# A nanobody against a GIY-YIG domain-containing protein

The surface this nanobody covers is a helical patch on a GIY-YIG domain-containing protein from Actinomycetes. It runs from a pair of aspartates, past an exposed leucine and tyrosine, to a stretch bearing arginines.

Target sequence: MGWVPATLYDAAARAAYQEIADLAEWSPWLPFDDARQAAPREPGVYLLREPAGHIRYAGMAGERAGSGRPQGLRGRLAVYWSGKGAVSGFGEAALDRALADPDWVGEQLERLRTSGPRRAKEWAHDAVLRLNLEASWAVCADKDDALYLESRVVAQLRSHNLWNR

Starting nanobody (VHH): DVQLQESGGGSVQAGGSLTLSCTASGLDSGSNFLGWYRQAPGKERELIATILTSGSTKYKDSVQGRFIITRDNTGDNTKSTVTLQMNRLKPEDTAVYYCNTLNAYTYIETWGQGTRVTVSS

The predicted pose of the binder on its target:
Amino acid sequence: MGWVPATLYDAAARAAYQEIADLAEWSPWLPFDDARQAAPREPGVYLLREPAGHIRYAGMAGERAGSGRPQGLRGRLAVYWSGKGAVSGFGEAALDRALADPDWVGEQLERLRTSGPRRAKEWAHDAVLRLNLEASWAVCADKDDALYLESRVVAQLRSHNLWNR
Amino acid sequence: DVQLQESGGGSVQAGGSLTLSCTASGLDSGSNFLGWYRQAPGKERELIATILTSGSTKYKDSVQGRFIITRDNTGDNTKSTVTLQMNRLKPEDTAVYYCNTLNAYTYIETWGQGTRVTVSS
């Protein structure tokens, strides 16, 4: 976890983690790119927070690794990182927020004008990347346990302005 | 929307049994987790038993094998009874017991008022 400048640090926001810390054994917080590579191919719950400390999303992965396709926590984070998950869940939340930012949209318009069209998943990937999110996860025994843990986390953090829904 | 009412608390000697009941109205059993929590004096409230939306049950280690959570859905989708059968009670089981529901889709959590259980040695 990298150093956060004092102007971006919000101690109260980082304290919100304490409300859910005892619900599971959470991994260390990592930059999203590192987390997607470190996360296991197991069912579980993941948390996404802004660098200032605000937890913005909690989600689950219910599938176990198998069949050669990305699955589990790692597969879920990889889908969002790649831009393939833009139409629902965290991917949609990230893209909606990027598209609501006129400065970011203006930058993408200039890129279109100078470099030509880009694929939808590349736009969605950039929408995730701009957030500089950190991730933590907890492994669960199965889909049922992961759904329960995710539900408890979201309920506990409901007043913290989550992007869920 | 969901309303919970617990009953069945009381005093019992160690080794005894009690059955707690929770009547839930407005509940969609396929969408809600059902649980019992307890809070001992000076301690934080803890989850001790739950029925997952799949119907599977989970228990805290300290009550595993002694407590049994069950759900009886009547033919009326608007009412359910959630029961906690507590066997081989110990003084450390003394607490206020709370029925709880948590909706898996809306994340709305509902608590009962609690029912007191006292286990004397």
């Amino acid at each position: 976890m990298g150093w956060v400048p004092a102007t971006l640090y919000d101690a109260a926001a980082r304290a919100a983690y304490q409300e859910i810390a005892d619900l599971a054994e959470w991994s260390p917080w990592l930059p999203f790119d590192d987390a997607r590579q470190a996360a296991p191919r197991e069912p579980g719950v993941y948390l996404l927070r802004e660098p200032a400390g605000h937890i913005r999303y909690a989600g689950m992965a219910g599938e176990r690794a198998g069949s050669g396709r990305p699955q589990g926590l790692r597969g879920r984070l990889a889908v969002y990182w790649s831009g393939k998950g833009a139409v629902s869940g965290f991917g949609e939340a990230a893209l909606d927020r990027a598209l609501a930012d006129p400065d970011w949209v203006g930058e993408q318009l200039e890129r279109l004008r100078t470099s030509g069209p880009r694929r939808a998943k590349e736009w969605a990937h950039d929408a995730v990347l701009r957030l500089n999110l950190e991730a933590s996860w907890a492994v669960c025994a199965d889909k049922d346990d992961a759904l329960y843990l995710e539900s408890r986390v979201v309920a506990q953090l409901r007043s913290h302005n989550l992007w869920n829904r | 929307d969901v309303q919970l009412q617990e009953s069945g608390g009381g005093s019992v000697q160690a080794g005894g049994s009690l059955t707690l009941s929770c009547t839930a109205s407005g509940l969609d059993s396929g969408s809600n987790f059902l649980g019992w929590y307890r809070q001992a004096p000076g301690k934080e409230r803890e989850l001790i038993a739950t029925i997952l939306t799949s119907g599977s049950t989970k228990y805290k280690d300290s009550v595993q094998g002694r407590f049994i959570i069950t759900r009886d859905n009547t033919g009326d989708n608007t009412k359910s009874t959630v029961t906690l059968q507590m066997n081989r009670l110990k003084p450390e089981d003394t607490a206020v017991y709370y029925c709880n529901t948590l909706n898996a889709y809306t994340y709305i959590e509902t608590w009962g008022q609690g029912t007191r259980v006292t286990v004397s040695s």

Residues are numbered sequentially along each chain, not by an antibody scheme. All structures and binding effects here are computed rather than measured.

At the start, the binder's Phe33, Leu47, Thr50 and Leu52 gather around target Tyr148. The binder's Ser54 and Lys58, in CDR2, meet target Asp144 and Asp145, while its CDR3 loop lies along the target from Ser151 to Arg158. Each mutant is made from the running best, initially this design.

## Mutant 1: Y107K

Introduced into this binder, Y107K is a predicted improvement for binding. Tyr107, in CDR3, rests against target Ser151 and Val154. Lysine keeps that packing and adds a salt bridge to target Glu150 and a hydrogen bond to Ser151. Its methylene chain probably stands in for the ring while its charged tip supplies the new bonds. This mutant becomes the running best.

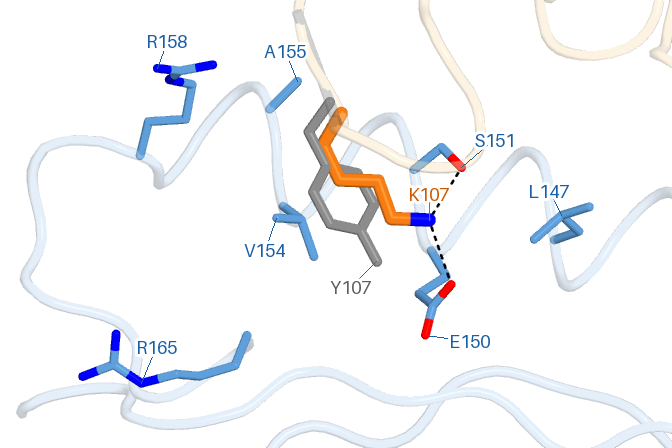
Y107K, with the old side chain in gray, the new one in orange, and target residues including Glu150, Ser151 and Val154 in blue. The close-ups each come from a single predicted structure, whose polar contacts are dashed; the text goes by what most predictions agree on, which may be fewer bonds.

## Mutant 2: F33R

Relative to the running best, F33R is predicted to bind far worse. Phe33, in CDR1, lies against target Leu147, Tyr148 and Ser151, whereas the arginine mutant has no reliably modelled complex. A flexible, charged side chain probably suits this largely nonpolar spot poorly. Phe33 stays.

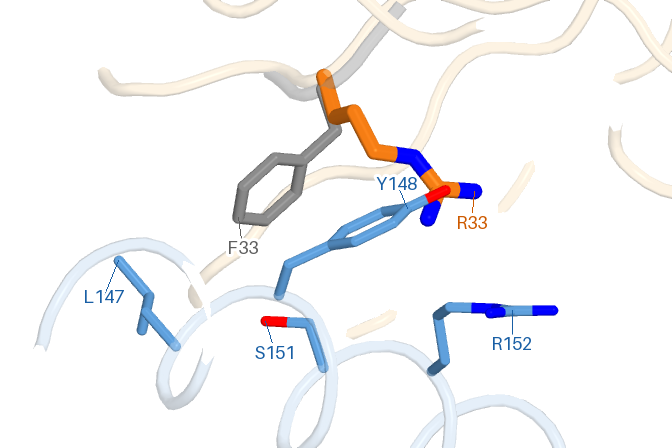
F33R laid onto the earlier design's pose, beside target Leu147, Tyr148, Ser151 and Arg152.

## Mutant 3: F33H and I108E

With F33H and I108E, the computed interface is far worse than that of the running best. Histidine puts a smaller, more polar ring at binder position 33, and glutamate adds charge where CDR3's Ile108 only grazes target Arg158. The binding geometry becomes uncertain, and either substitution could be responsible. Neither is kept.

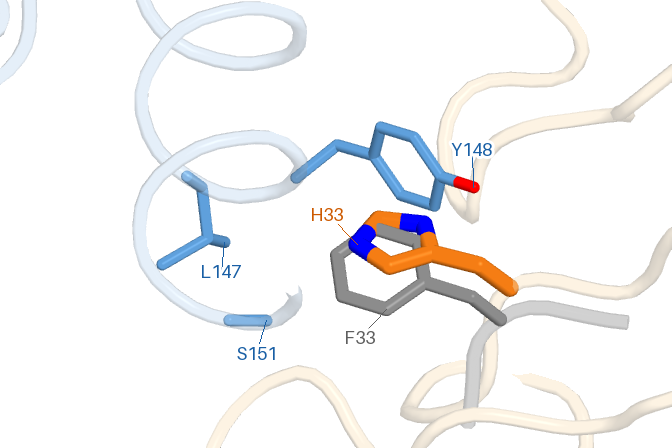
F33H with target Leu147, Tyr148 and Ser151.

## Mutant 4: K58D

In this binder, K58D is a large predicted setback. Lys58 forms a salt bridge with target Asp145, and with aspartate in its place the nanobody cannot be positioned with confidence. The likely cause is that an attraction gives way to repulsion between carboxylates. Lys58 is retained.

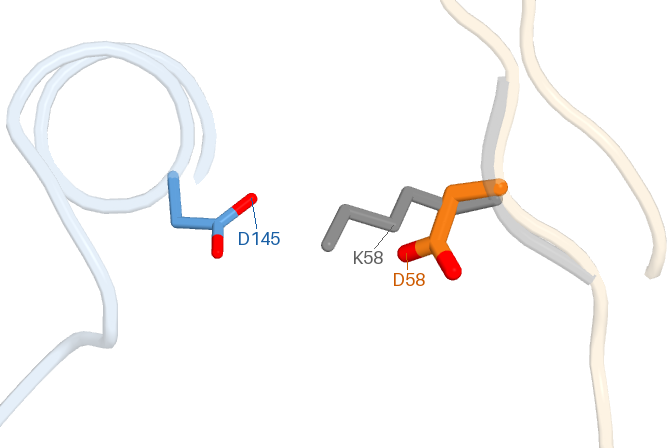
K58D superimposed on the earlier design's pose, with target Asp145.

## Mutant 5: L52R and K107R

Compared with the running best, L52R with K107R is expected to bind far worse. The binder's Arg52 still lies against target Asp144 and Tyr148 and adds a salt bridge to Asp145. Its Arg107 keeps the bridge to target Glu150 and reaches Ala155 and Arg158, but loses the hydrogen bond to Ser151.

Elsewhere, binder Tyr37 and Ser56 gain hydrogen bonds to target Arg152 and Asp144, respectively, while binder Phe33 parts from target Ser151. The bulky arginines may shift the fit, but the contacts do not clearly explain so large a loss. Both are discarded.

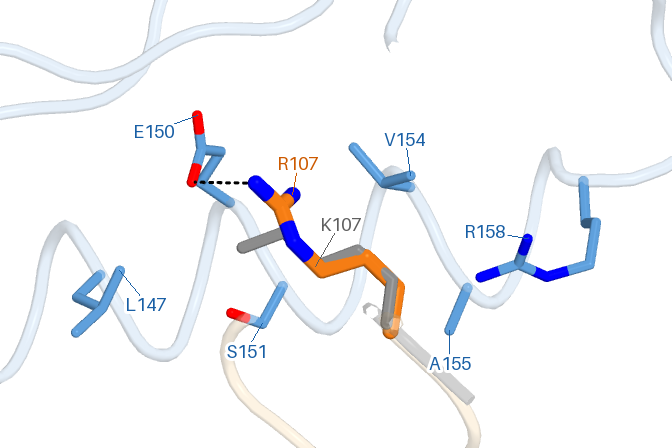
K107R with target Glu150, Ser151, Val154, Ala155 and Arg158.

## Mutant 6: A104S and K107Y

For A104S with K107Y, the predicted interface is much poorer than that of the running best. Ala104, in CDR3, touches target Leu147, whereas serine only brushes Ser151. Tyrosine at binder position 107 gives up the polar bonds to target Glu150 and Ser151.

The binder's Phe33, Leu52 and Ser54 also lose contacts, although its Tyr37 gains a hydrogen bond to target Tyr148 and its Lys58 a salt bridge to target Asp142. Such scattered changes suggest an altered seating. The running best stands.

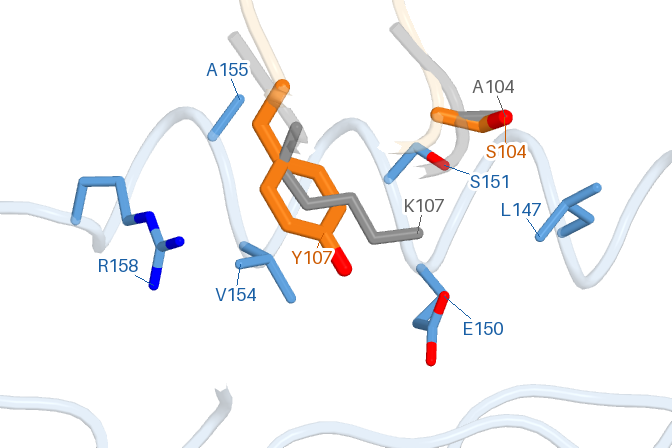
K107Y and A104S with target Leu147, Glu150, Ser151 and Val154.

## Mutant 7: K107M

Introduced alone, K107M is a major setback for predicted binding. No dependable complex emerges. Methionine resembles lysine in length and flexibility but cannot form its salt bridge with target Glu150, which suggests that the charged tip matters more than shape alone. The binder keeps Lys107.

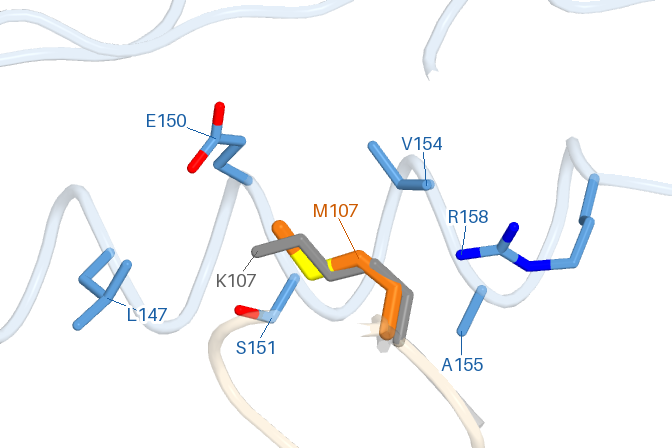
K107M with target Glu150, Ser151 and Val154.

## Mutant 8: L102G

Relative to the running best, L102G binds far worse in the model. Leu102, in CDR3, fits against target Tyr148, Ser151 and Arg152, and the glycine mutant has no well-defined placement. Removing the side chain probably leaves a central gap and may loosen the loop. Leu102 stays.

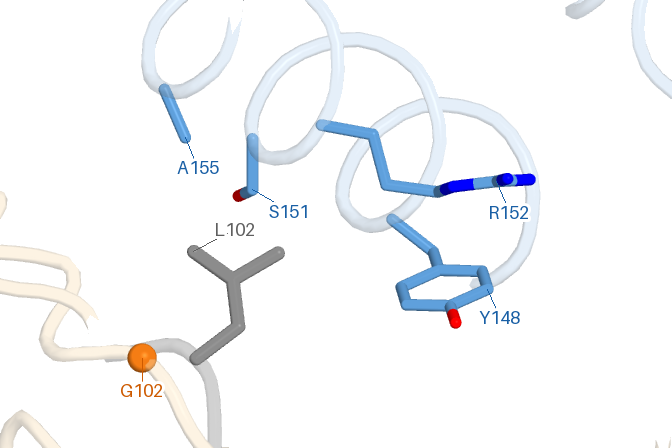
L102G laid onto the earlier design's pose, with target Tyr148, Ser151, Arg152 and Ala155.

## Mutant 9: G30S and S54N

With G30S and S54N, the computed interface is better than that of the running best. Binder position 30, in CDR1, makes no consistent target contact before or after. At position 54, asparagine preserves serine's hydrogen bond to target Asp144 and also packs against that residue. This closer fit is a plausible explanation, though an indirect effect of Ser30 cannot be excluded. Both substitutions join Lys107 in the running best.

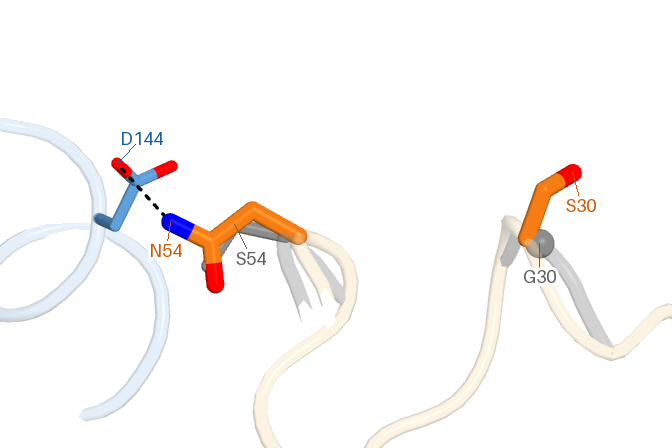
S54N and G30S with target Asp144.

## Mutant 10: F33L and E109L

Together, F33L and E109L are a large predicted setback for binding. Leucine keeps binder position 33 hydrophobic but lacks the flat ring that meets target Leu147 and Tyr148. Glu109, in CDR3, has only a glancing contact with target Ala155. The mutant cannot be placed reliably, perhaps because the ring is gone, but the two effects are not separated. Neither substitution is adopted.

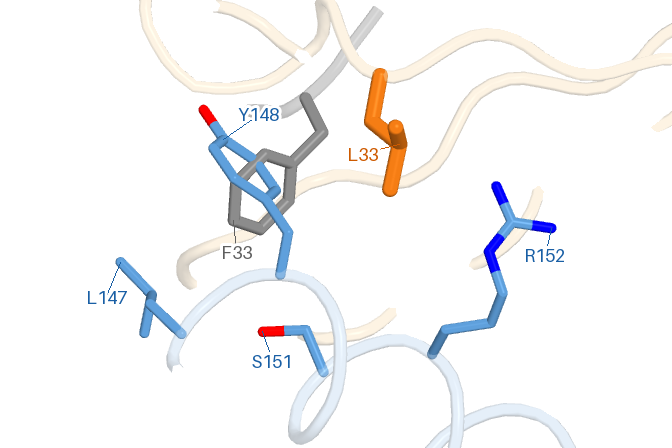
F33L with target Leu147, Tyr148, Ser151 and Arg152.

## Mutant 11: K58T and K107Y

Against the running best, K58T with K107Y is predicted to bind much worse. The binder's Thr58 makes no lasting target contact, and its Tyr107 keeps only the packing against target Ser151 and Val154. Losing the salt bridges to target Asp145 and Glu150 is the likely cost, though the share of each is unknown. Both lysines remain.

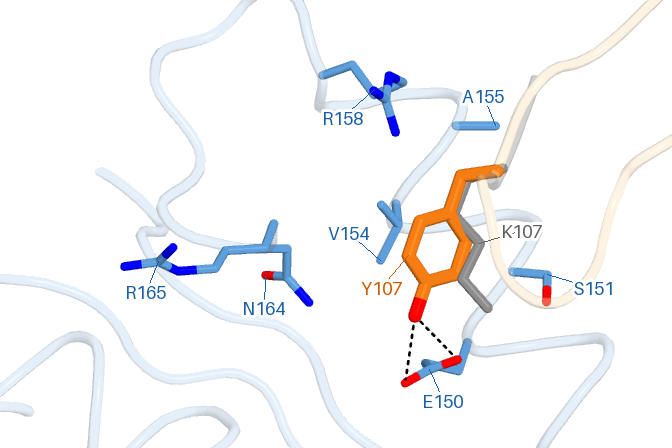
K107Y with target Glu150, Ser151, Val154 and Arg158.

## Mutant 12: K107Y

For K107Y alone, the modelled interface is far worse than that of the running best. The binder's Tyr107 covers target Ser151, Val154 and Ala155 and forms a backbone hydrogen bond with Arg158. The added contacts apparently cannot replace lysine's bonds to target Glu150 and Ser151, in agreement with mutant 1. The reversion is rejected.

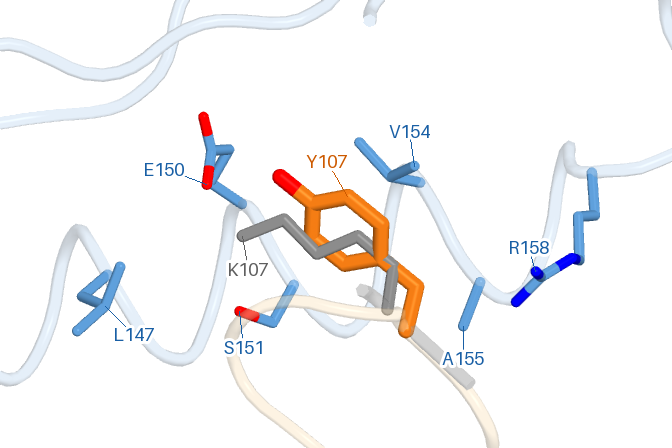
K107Y with target Glu150, Ser151, Val154, Ala155 and Arg158.

## Mutant 13: A104V and T106I

Introduced into this binder, A104V and T106I are a severe setback for predicted binding. In CDR3, Val104 still touches target Leu147, and Ile106 retains the backbone hydrogen bond to target Arg158. Both side chains are bulkier, but the unchanged contacts leave the result unexplained. Neither is carried forward.

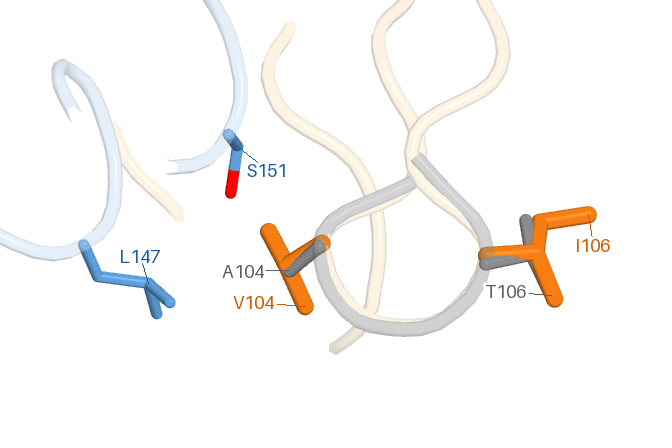
A104V and T106I with target Leu147 and Ser151.

## Mutant 14: T106Q

Relative to the running best, T106Q is expected to bind worse. The backbone hydrogen bond to target Arg158 survives, so the contacts again offer no explanation. Threonine, being small, branched and polar, may support the loop's shape in a way that glutamine and isoleucine do not. The binder keeps Thr106.

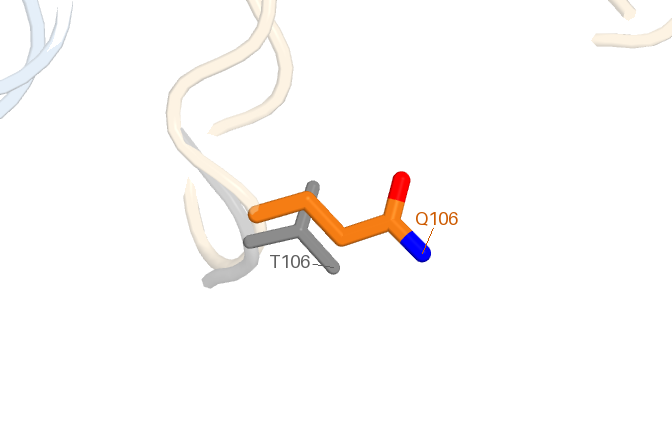
T106Q, with no target residue near enough to be drawn.

## Mutant 15: L52I and A104L

With L52I and A104L, the predicted interface falls far below that of the running best. Isoleucine moves the branch point where binder Leu52 meets target Asp144 and Tyr148, and leucine adds bulk where binder Ala104 meets target Leu147. Crowding at either site is plausible, but there is no trustworthy structure to show it. Both substitutions are dropped.

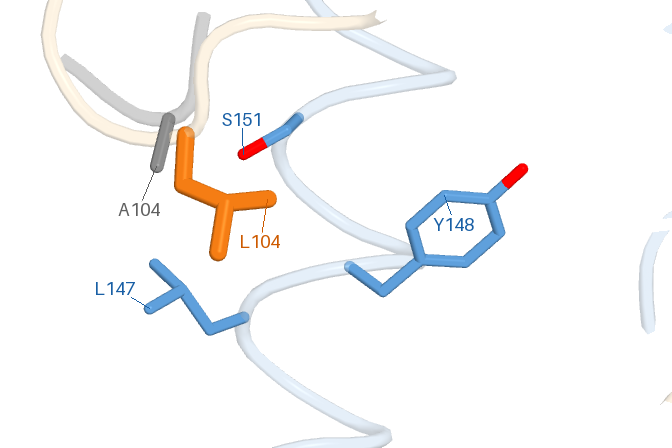
A104L with target Leu147, Tyr148 and Ser151.

## Mutant 16: N54S and K107Y

In this binder, N54S with K107Y is a large computed setback. The binder's Ser54 keeps the hydrogen bond to target Asp144 but loses the packing, and its Tyr107 again lacks the polar bonds to target Glu150 and Ser151. Since K107Y is costly on its own, this pair says little about position 54. The running best is unchanged.

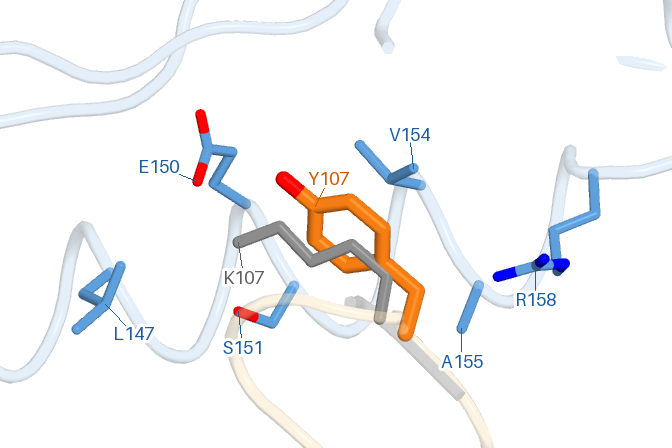
K107Y with target Glu150, Ser151, Val154 and Ala155.

## Mutant 17: K58S and A104S

Compared with the running best, K58S with A104S is predicted to bind far worse. Serine cannot reproduce the salt bridge from binder Lys58 to target Asp145, and it is a more polar neighbour than alanine for target Leu147. Either could matter, but the mutant's position on the target is unresolved. Neither substitution is kept.

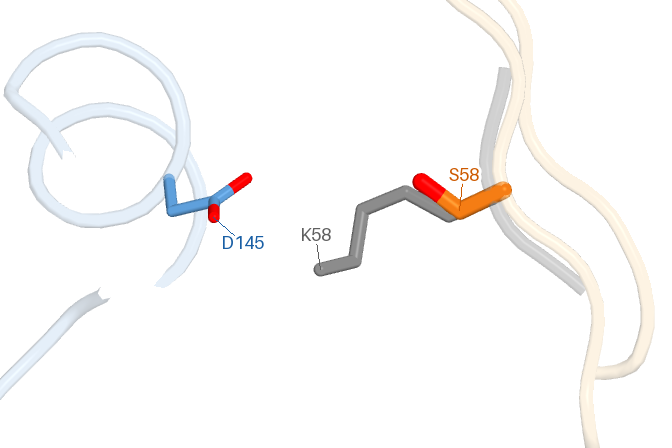
K58S laid onto the earlier design's pose, with target Asp145.

## What this target wants from a binder

The best design overall is mutant 9, which carries G30S, S54N and Y107K. Its interface is modelled with confidence, and it is predicted to bind far better than the starting nanobody.

Final sequence: DVQLQESGGGSVQAGGSLTLSCTASGLDSSSNFLGWYRQAPGKERELIATILTNGSTKYKDSVQGRFIITRDNTGDNTKSTVTLQMNRLKPEDTAVYYCNTLNAYTKIETWGQGTRVTVSS

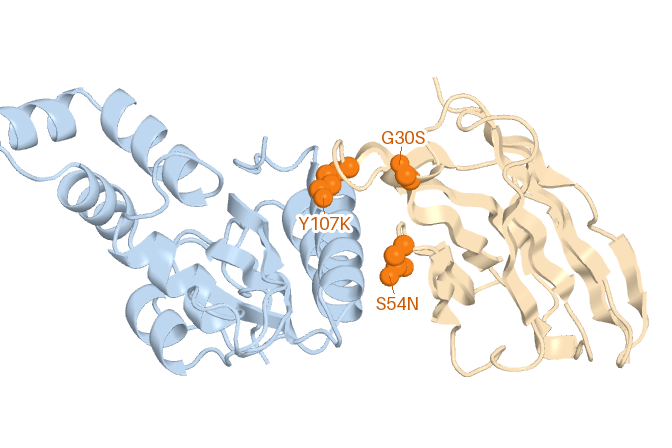
The final complex, with the target in pale blue, the binder in pale orange, and the side chains changed by G30S, S54N and Y107K as orange spheres.

The predictions favor a hydrophobic centre around target Leu147 and Tyr148, supplied by the binder's aromatic Phe33 and aliphatic Leu102, alongside Leu47, Thr50 and Leu52. Around it, they favor partners for the target's acids: binder Lys107 for Glu150, binder Lys58 for Asp145 and, less certainly, binder Asn54 for Asp144. In CDR3 they prefer Thr106 and perhaps a small Ala104, although the latter is only ever varied alongside another substitution.

They argue against arginine at binder position 33, an acid at 58, glycine at 102, and tyrosine or methionine at 107. Extra contacts alone are a poor guide, since the paired arginines at 52 and 107 add them and still weaken predicted binding greatly.